The target is a DUF1905 domain-containing protein from the Microgenomates group, or possibly one domain of it. Its binding site is a patch of strands and loops, rich in aromatic side chains and bordered by positive charges.

Target sequence: MQKTFTFSEQIFIYPGKAAWHFVTVPTKIASEIDYYFEHAKRGWGSLRVSVLVGRTTWETSIFPNKKTKTYLLPLKAAVRTTENLVAGENCTIALTLADN

Starting design, a 93-residue minibinder: MKFKFDDSKITPENIKKGKNYSTKLVDELEKELKEKGLLNEDNDAAEEFVMSKIMVKQRFDALEKGEDVEELIKIIKNGYKELQETVEKLLKQ

This is the structural model for those sequences.
Amino acid sequence: MQKTFTFSEQIFIYPGKAAWHFVTVPTKIASEIDYYFEHAKRGWGSLRVSVLVGRTTWETSIFPNKKTKTYLLPLKAAVRTTENLVAGENCTIALTLADN
Amino acid sequence: MKFKFDDSKITPENIKKGKNYSTKLVDELEKELKEKGLLNEDNDAAEEFVMSKIMVKQRFDALEKGEDVEELIKIIKNGYKELQETVEKLLKQ
């Protein structure tokens, strides 16, 4: 089964020493992901995803925030450079998950 | 050389001890990986490490509030098994 979810969220830098950039998978979409893909979760509750932003596709994992019932989606530096992604601005994400 | 997680340090009877052990271990690993230049944003294993560090903090914050203690300890111990594999991948690069 394969499902694609589309959303727009603000890019942010995670508080701390590292300048790693993220977007939040909002609660509505996170609950749908949980409903369909609970069985595919790994160690910390993460899920493998394929991500499309602009014209760039890459693979990564999303990690749950149990308190807010969302996921964190990291944005690789190479993708941010190619797609001109800047913290504080909104980013439109197409997130594709598949079970095996 | 190899990272070894001692899961006997994570108990429901002393959550603060487990948190202190885990935080110190992850901070020391992060320092070593940064010194070796292994925490590149475009490296999948480096991404997994950084996300694991965030997960450690979130899970211990929940434990300190008394939420689902036995289940959270199980999640933490399983997460450290994956973190051990992640660190091994990074050190081989």

The site includes the target's aromatic Y14, W20, F22, W44 and F63 and its basic R42, K66 and K76. All structures and binding effects here are model predictions, and experiments might show otherwise. Mutations are always in the binder, and the partners they touch belong to the target. Each round begins from the working design, the best so far, and only improvements are carried forward.

The first round combines L29→F, away from the interface, with M51→E and V56→L in helix 2. M51 rests against target F22, F63 and L72, and V56 against W44. For binding to the target, the set is predicted to be detrimental. The binder shifts, and E51 meets W44 and F63 and hydrogen-bonds to S46. A charge probably suits methionine's hydrophobic patch poorly.

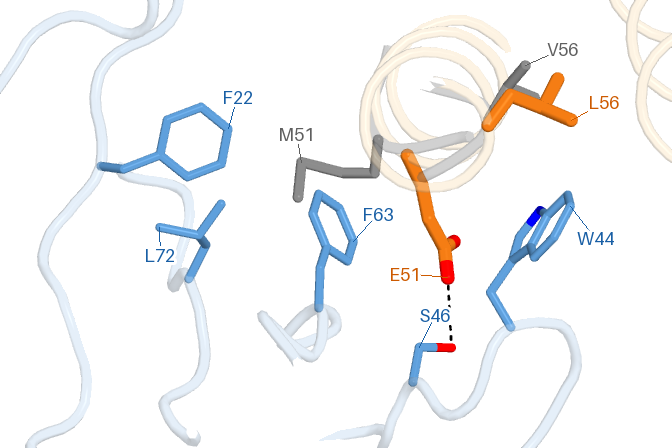
M51→E and V56→L, with old side chains gray, new ones orange, and target F22, W44, S46, F63 and L72 blue. Here and below, any dashes link polar atoms that lie close in one sampled model; the discussion ignores those that don't recur across predictions.

Round two tests V56→L alone, beside target W44. Predicted binding holds. Leucine keeps that contact, which suggests that the previous loss involves M51→E or L29→F.

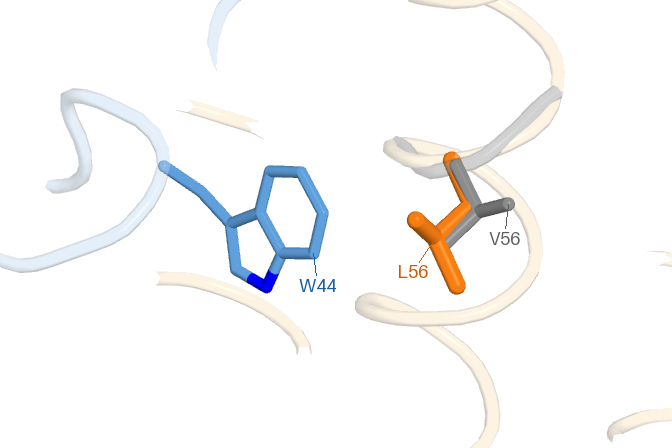
V56→L beside target W44.

Round three pairs Q58→E with R59→Q. Q58 touches target N65, while R59 lies against W44 and hydrogen-bonds to its backbone. The pair is inconsequential for modelled binding. E58 bonds to Y14, and Q59 still touches W44 without the backbone bond, so gains and losses may cancel.

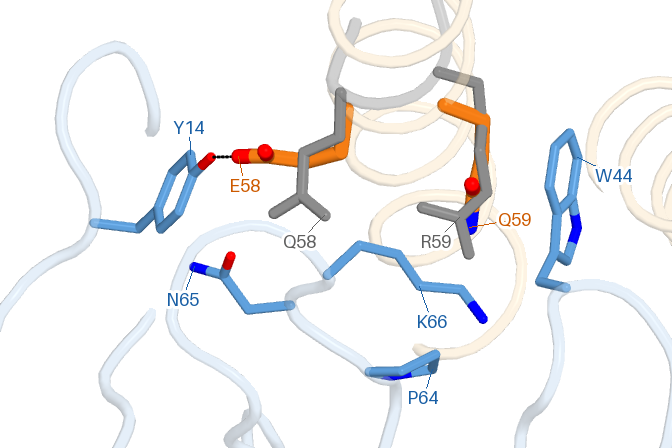
Q58→E and R59→Q with target Y14, W44 and N65.

Round four makes E41→Q and E47→D. E41 touches target W20 and A77 and forms a salt bridge with R80; E47 touches W20 and P74, bonds to T60 and pairs with K76. The computed effect on binding is detrimental. Both replacements find hydrogen bonds, but the two salt bridges and the T60 bond vanish, plausibly through lost charge and shorter reach.

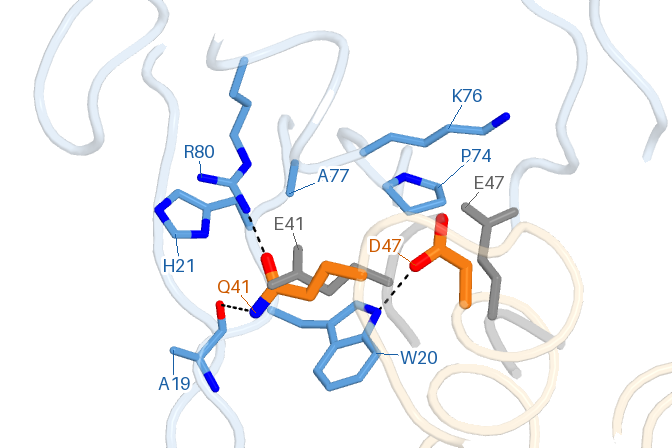
E41→Q and E47→D with target W20, P74, K76, A77 and R80.

In round five, D42→G replaces a loop aspartate that sits against target A77 and A78 and hydrogen-bonds to their backbone. Predicted binding worsens. Glycine makes no lasting contact, suggesting that the aspartate anchors this loop to the target helix.

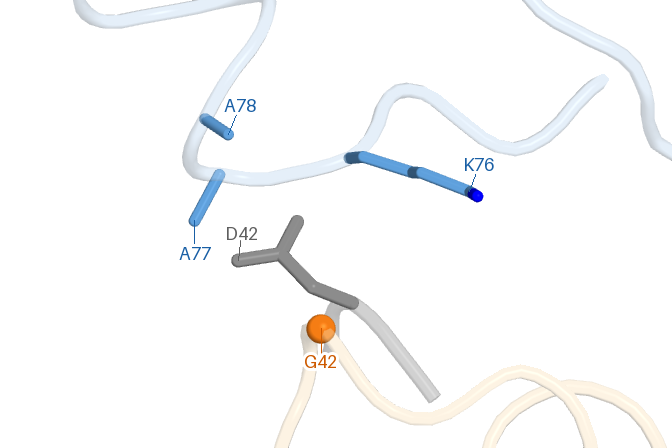
D42→G with target K76, A77 and A78.

Round six, L39→A, shortens a loop residue that only grazes target W20. This is harmful to modelled binding. Alanine has no stable partner, and so small a change in contact does not explain the loss.

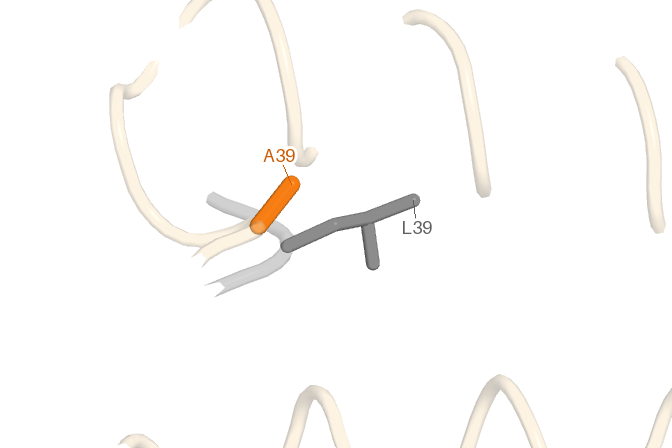
L39→A, with no target residue near enough to draw.

Round seven brings E82→N in helix 3, where glutamate touches target R42 and G43 and bonds to the G43 backbone. For predicted binding, the mutation is neutral. Asparagine retains only the packing against G43, so the hydrogen bond appears dispensable.

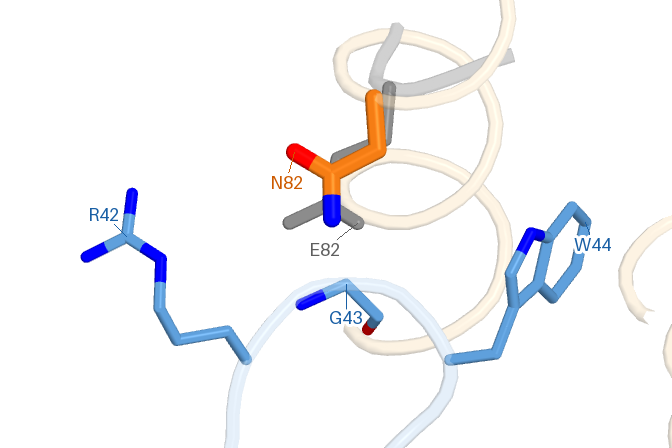
E82→N with target R42, G43 and W44.

Round eight combines D42→E, M51→I and I75→L. D42 holds target A77 and A78, M51 occupies the hydrophobic patch, and I75 leans on W44. The set is predicted to be severely detrimental to binding. E42 loses the backbone bonds, I51 trades target L72 for P74, and L75 merely brushes W44. Each mutation preserves chemical character, so shape probably matters, though none can be singled out.

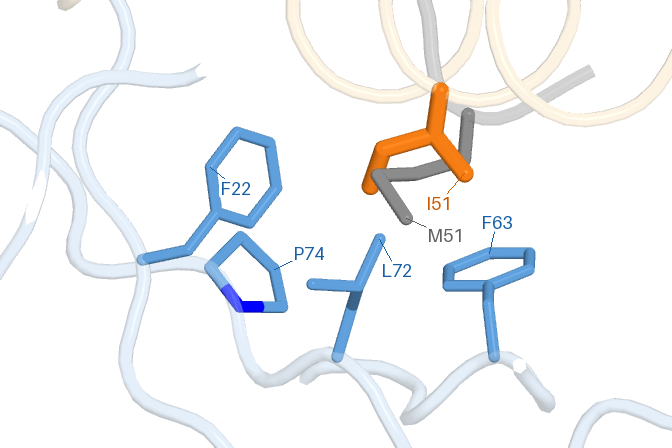
M51→I with target F22, F63, L72 and P74.

Round nine makes N40→D, I54→D and G79→Y. I54 rests on target Y14, while N40 and G79 skim W20 and W44, respectively. Computed binding worsens. D54 exchanges Y14 for a salt bridge with K17, Y79 meets W44, and binder S52 loses its hydrogen bond to W44. The new contacts may not repay those displaced.

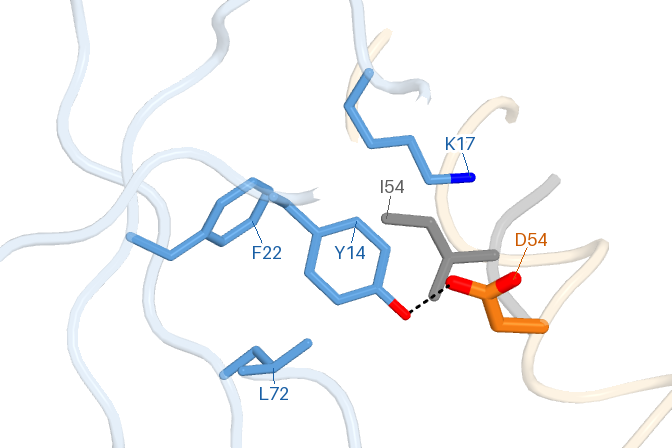
I54→D with target Y14, K17, F22 and L72.

Round ten introduces N43→D, V50→I and R59→Y. N43 has no regular partner, V50 touches target W20, and R59 engages W44. The combination is beneficial for predicted binding and becomes the working design. I50 spans Y14 and W20, while D43 and Y59 make no persistent contact. Nearby, binder D42 gains target K76 as binder E41 lets go of its partners. Fuller packing by isoleucine may contribute.

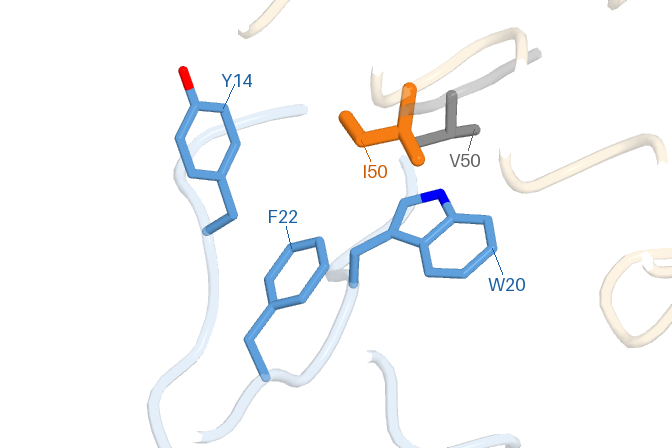
V50→I with target Y14, W20 and F22.

Round eleven tests the reversal Y59→R, at a tyrosine currently without a firm partner. For modelled binding, it is detrimental. Arginine regains W44 and touches K66, while binder D42 loses K76 and binder E41 recovers its partners. Tyrosine is thus preferred here, for reasons its own contacts do not reveal.

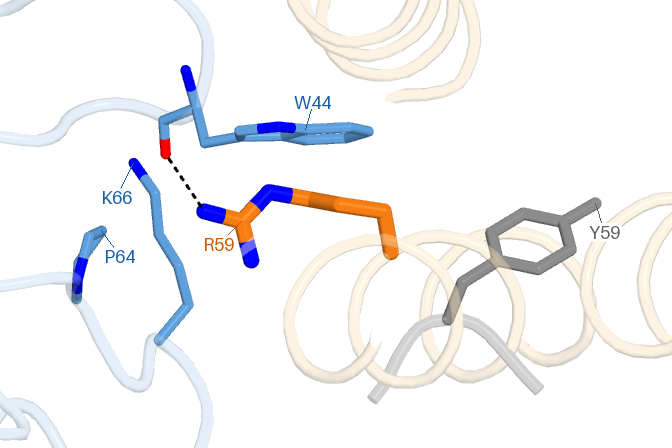
Y59→R with target W44, P64 and K66.

In round twelve, S52→F enlarges a helix 2 residue lying against target W44. Predicted binding worsens. Phenylalanine also touches W44, but binder I76 and G79 lose their contacts with it. The ring probably crowds the tryptophan away from helix 3.

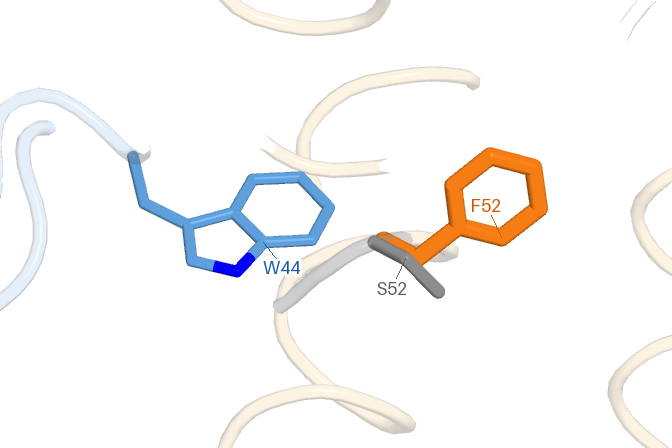
S52→F beside target W44.

Round thirteen joins D7→E with V56→L; neither old residue consistently touches the target in the working design. The pair benefits computed binding and is kept. E7 stays out of contact, L56 reaches target W44, and binder S52 bonds to that tryptophan. Leucine may fill a gap, although its earlier neutrality and the accompanying mutation leave the credit uncertain.

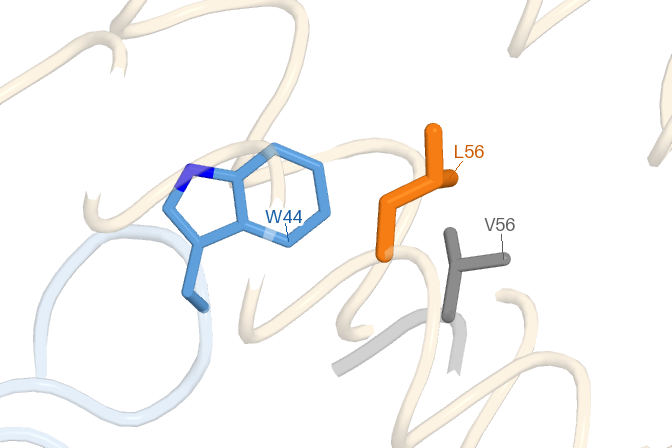
V56→L beside target W44.

Round fourteen makes S8→E, off the interface, and A46→G, where alanine grazes target W20. For predicted binding, the pair is neutral. E8 finds no partner and G46 still grazes W20, so both positions seem peripheral.

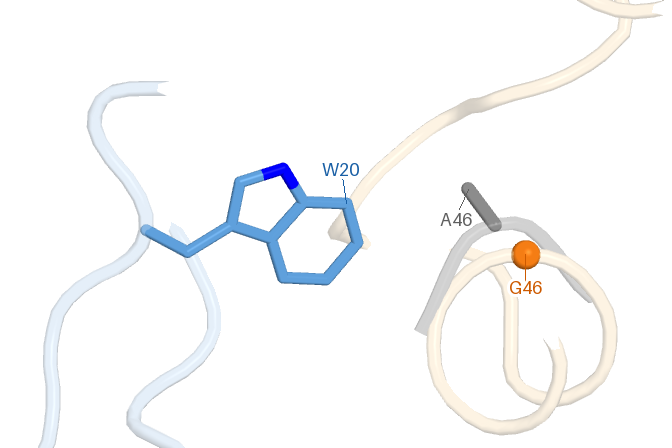
A46→G beside target W20.

In round fifteen, Y80→L replaces a helix 3 tyrosine resting on target W44. Modelled binding improves, and the mutation enters the working design. Leucine keeps the contact, and binder D42 again touches target K76. The smaller side chain may fit better beside the tryptophan, though the contacts do not establish this.

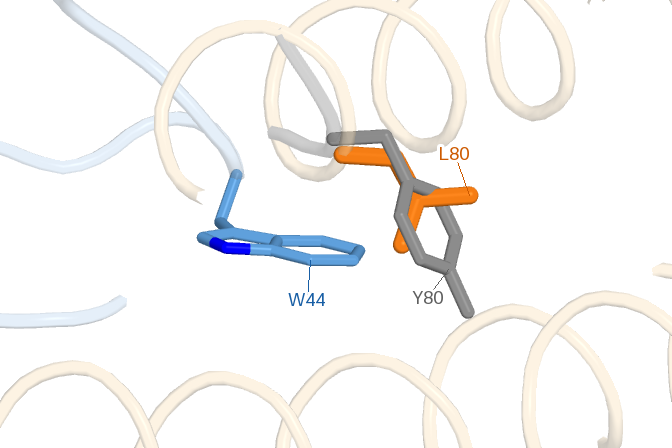
Y80→L beside target W44.

Round sixteen combines L56→Y and Y59→F. Both old residues now touch target W44, and Y59 also bonds to its backbone. The pair is predicted to harm binding. Both new rings meet W44, and F59 adds P64 and K66, but the hydrogen bond disappears, as does a salt bridge from binder E67 to K66. The missing hydroxyl or the added bulk at 56 could be responsible.

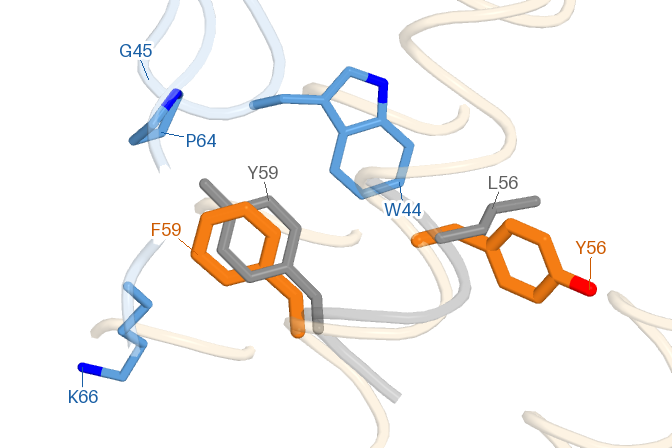
L56→Y and Y59→F with target W44, G45, P64 and K66.

Round seventeen, E82→K, changes a glutamate that now pairs with target R42 and bonds to the G43 backbone. For computed binding, it is detrimental. Lysine holds neither partner. Since uncharged asparagine is tolerated in round seven, repulsion from R42 is a likelier cause than loss of the acid alone.

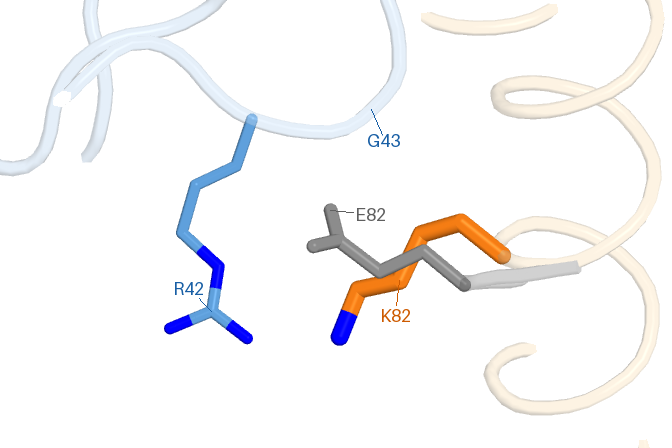
E82→K with target R42 and G43.

Round eighteen makes I54→N and I75→V, at isoleucines lying against target Y14 and W44, respectively. Predicted binding worsens sharply. N54 replaces packing with a hydrogen bond to Y14, V75 scarcely reaches W44, and binder Q58 no longer rests on target N65 and K66. Lost hydrophobic contact at either mutated position, or both, is the likely cause.

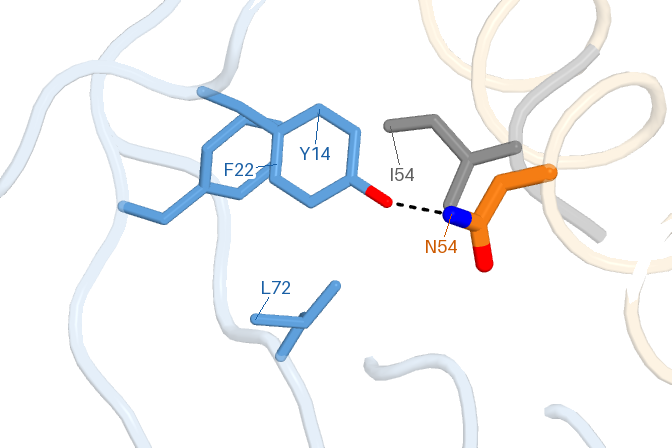
I54→N with target Y14, F22 and L72.

The best design overall carries D7→E, N43→D, V50→I, V56→L, R59→Y and Y80→L. It is predicted to bind far better than the starting design, and its interface is modelled with confidence.

Final sequence: MKFKFDESKITPENIKKGKNYSTKLVDELEKELKEKGLLNEDDDAAEEFIMSKIMLKQYFDALEKGEDVEELIKIIKNGLKELQETVEKLLKQ

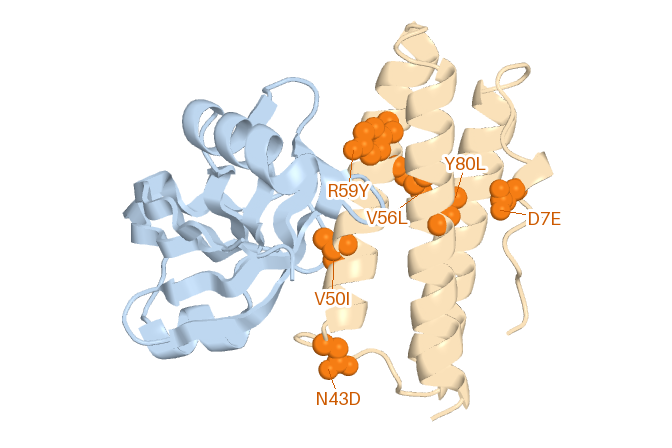
The final complex, with the target pale blue, the binder pale orange and side chains that differ from the start as orange spheres.

The predictions favor a binder that encloses target W44 between two helices, using a small serine at 52, methionine at 55, tyrosine at 59 and aliphatic side chains at 56, 75, 76 and 80. Binder I50, M51 and I54 supply a second hydrophobic surface, covering target Y14, W20, F22, F63 and L72. Acids suit the rim: binder D42 meets the backbone of target A77 and A78, and binder D44, E47, E67 and E82 reach target K76, T60, K66 and R42, respectively.

Single mutations argue against a bulky ring at binder position 52, arginine at 59, lysine at 82, and trimming the side chains at 39 or 42. Combined mutations warn, less specifically, against polar residues at 51 and 54 and against altering length or branching at 42, 47, 51 and 75. Above all, the predictions favor hydrophobic side chains sized to fit the target's rings, with acids placed to reach the polar border.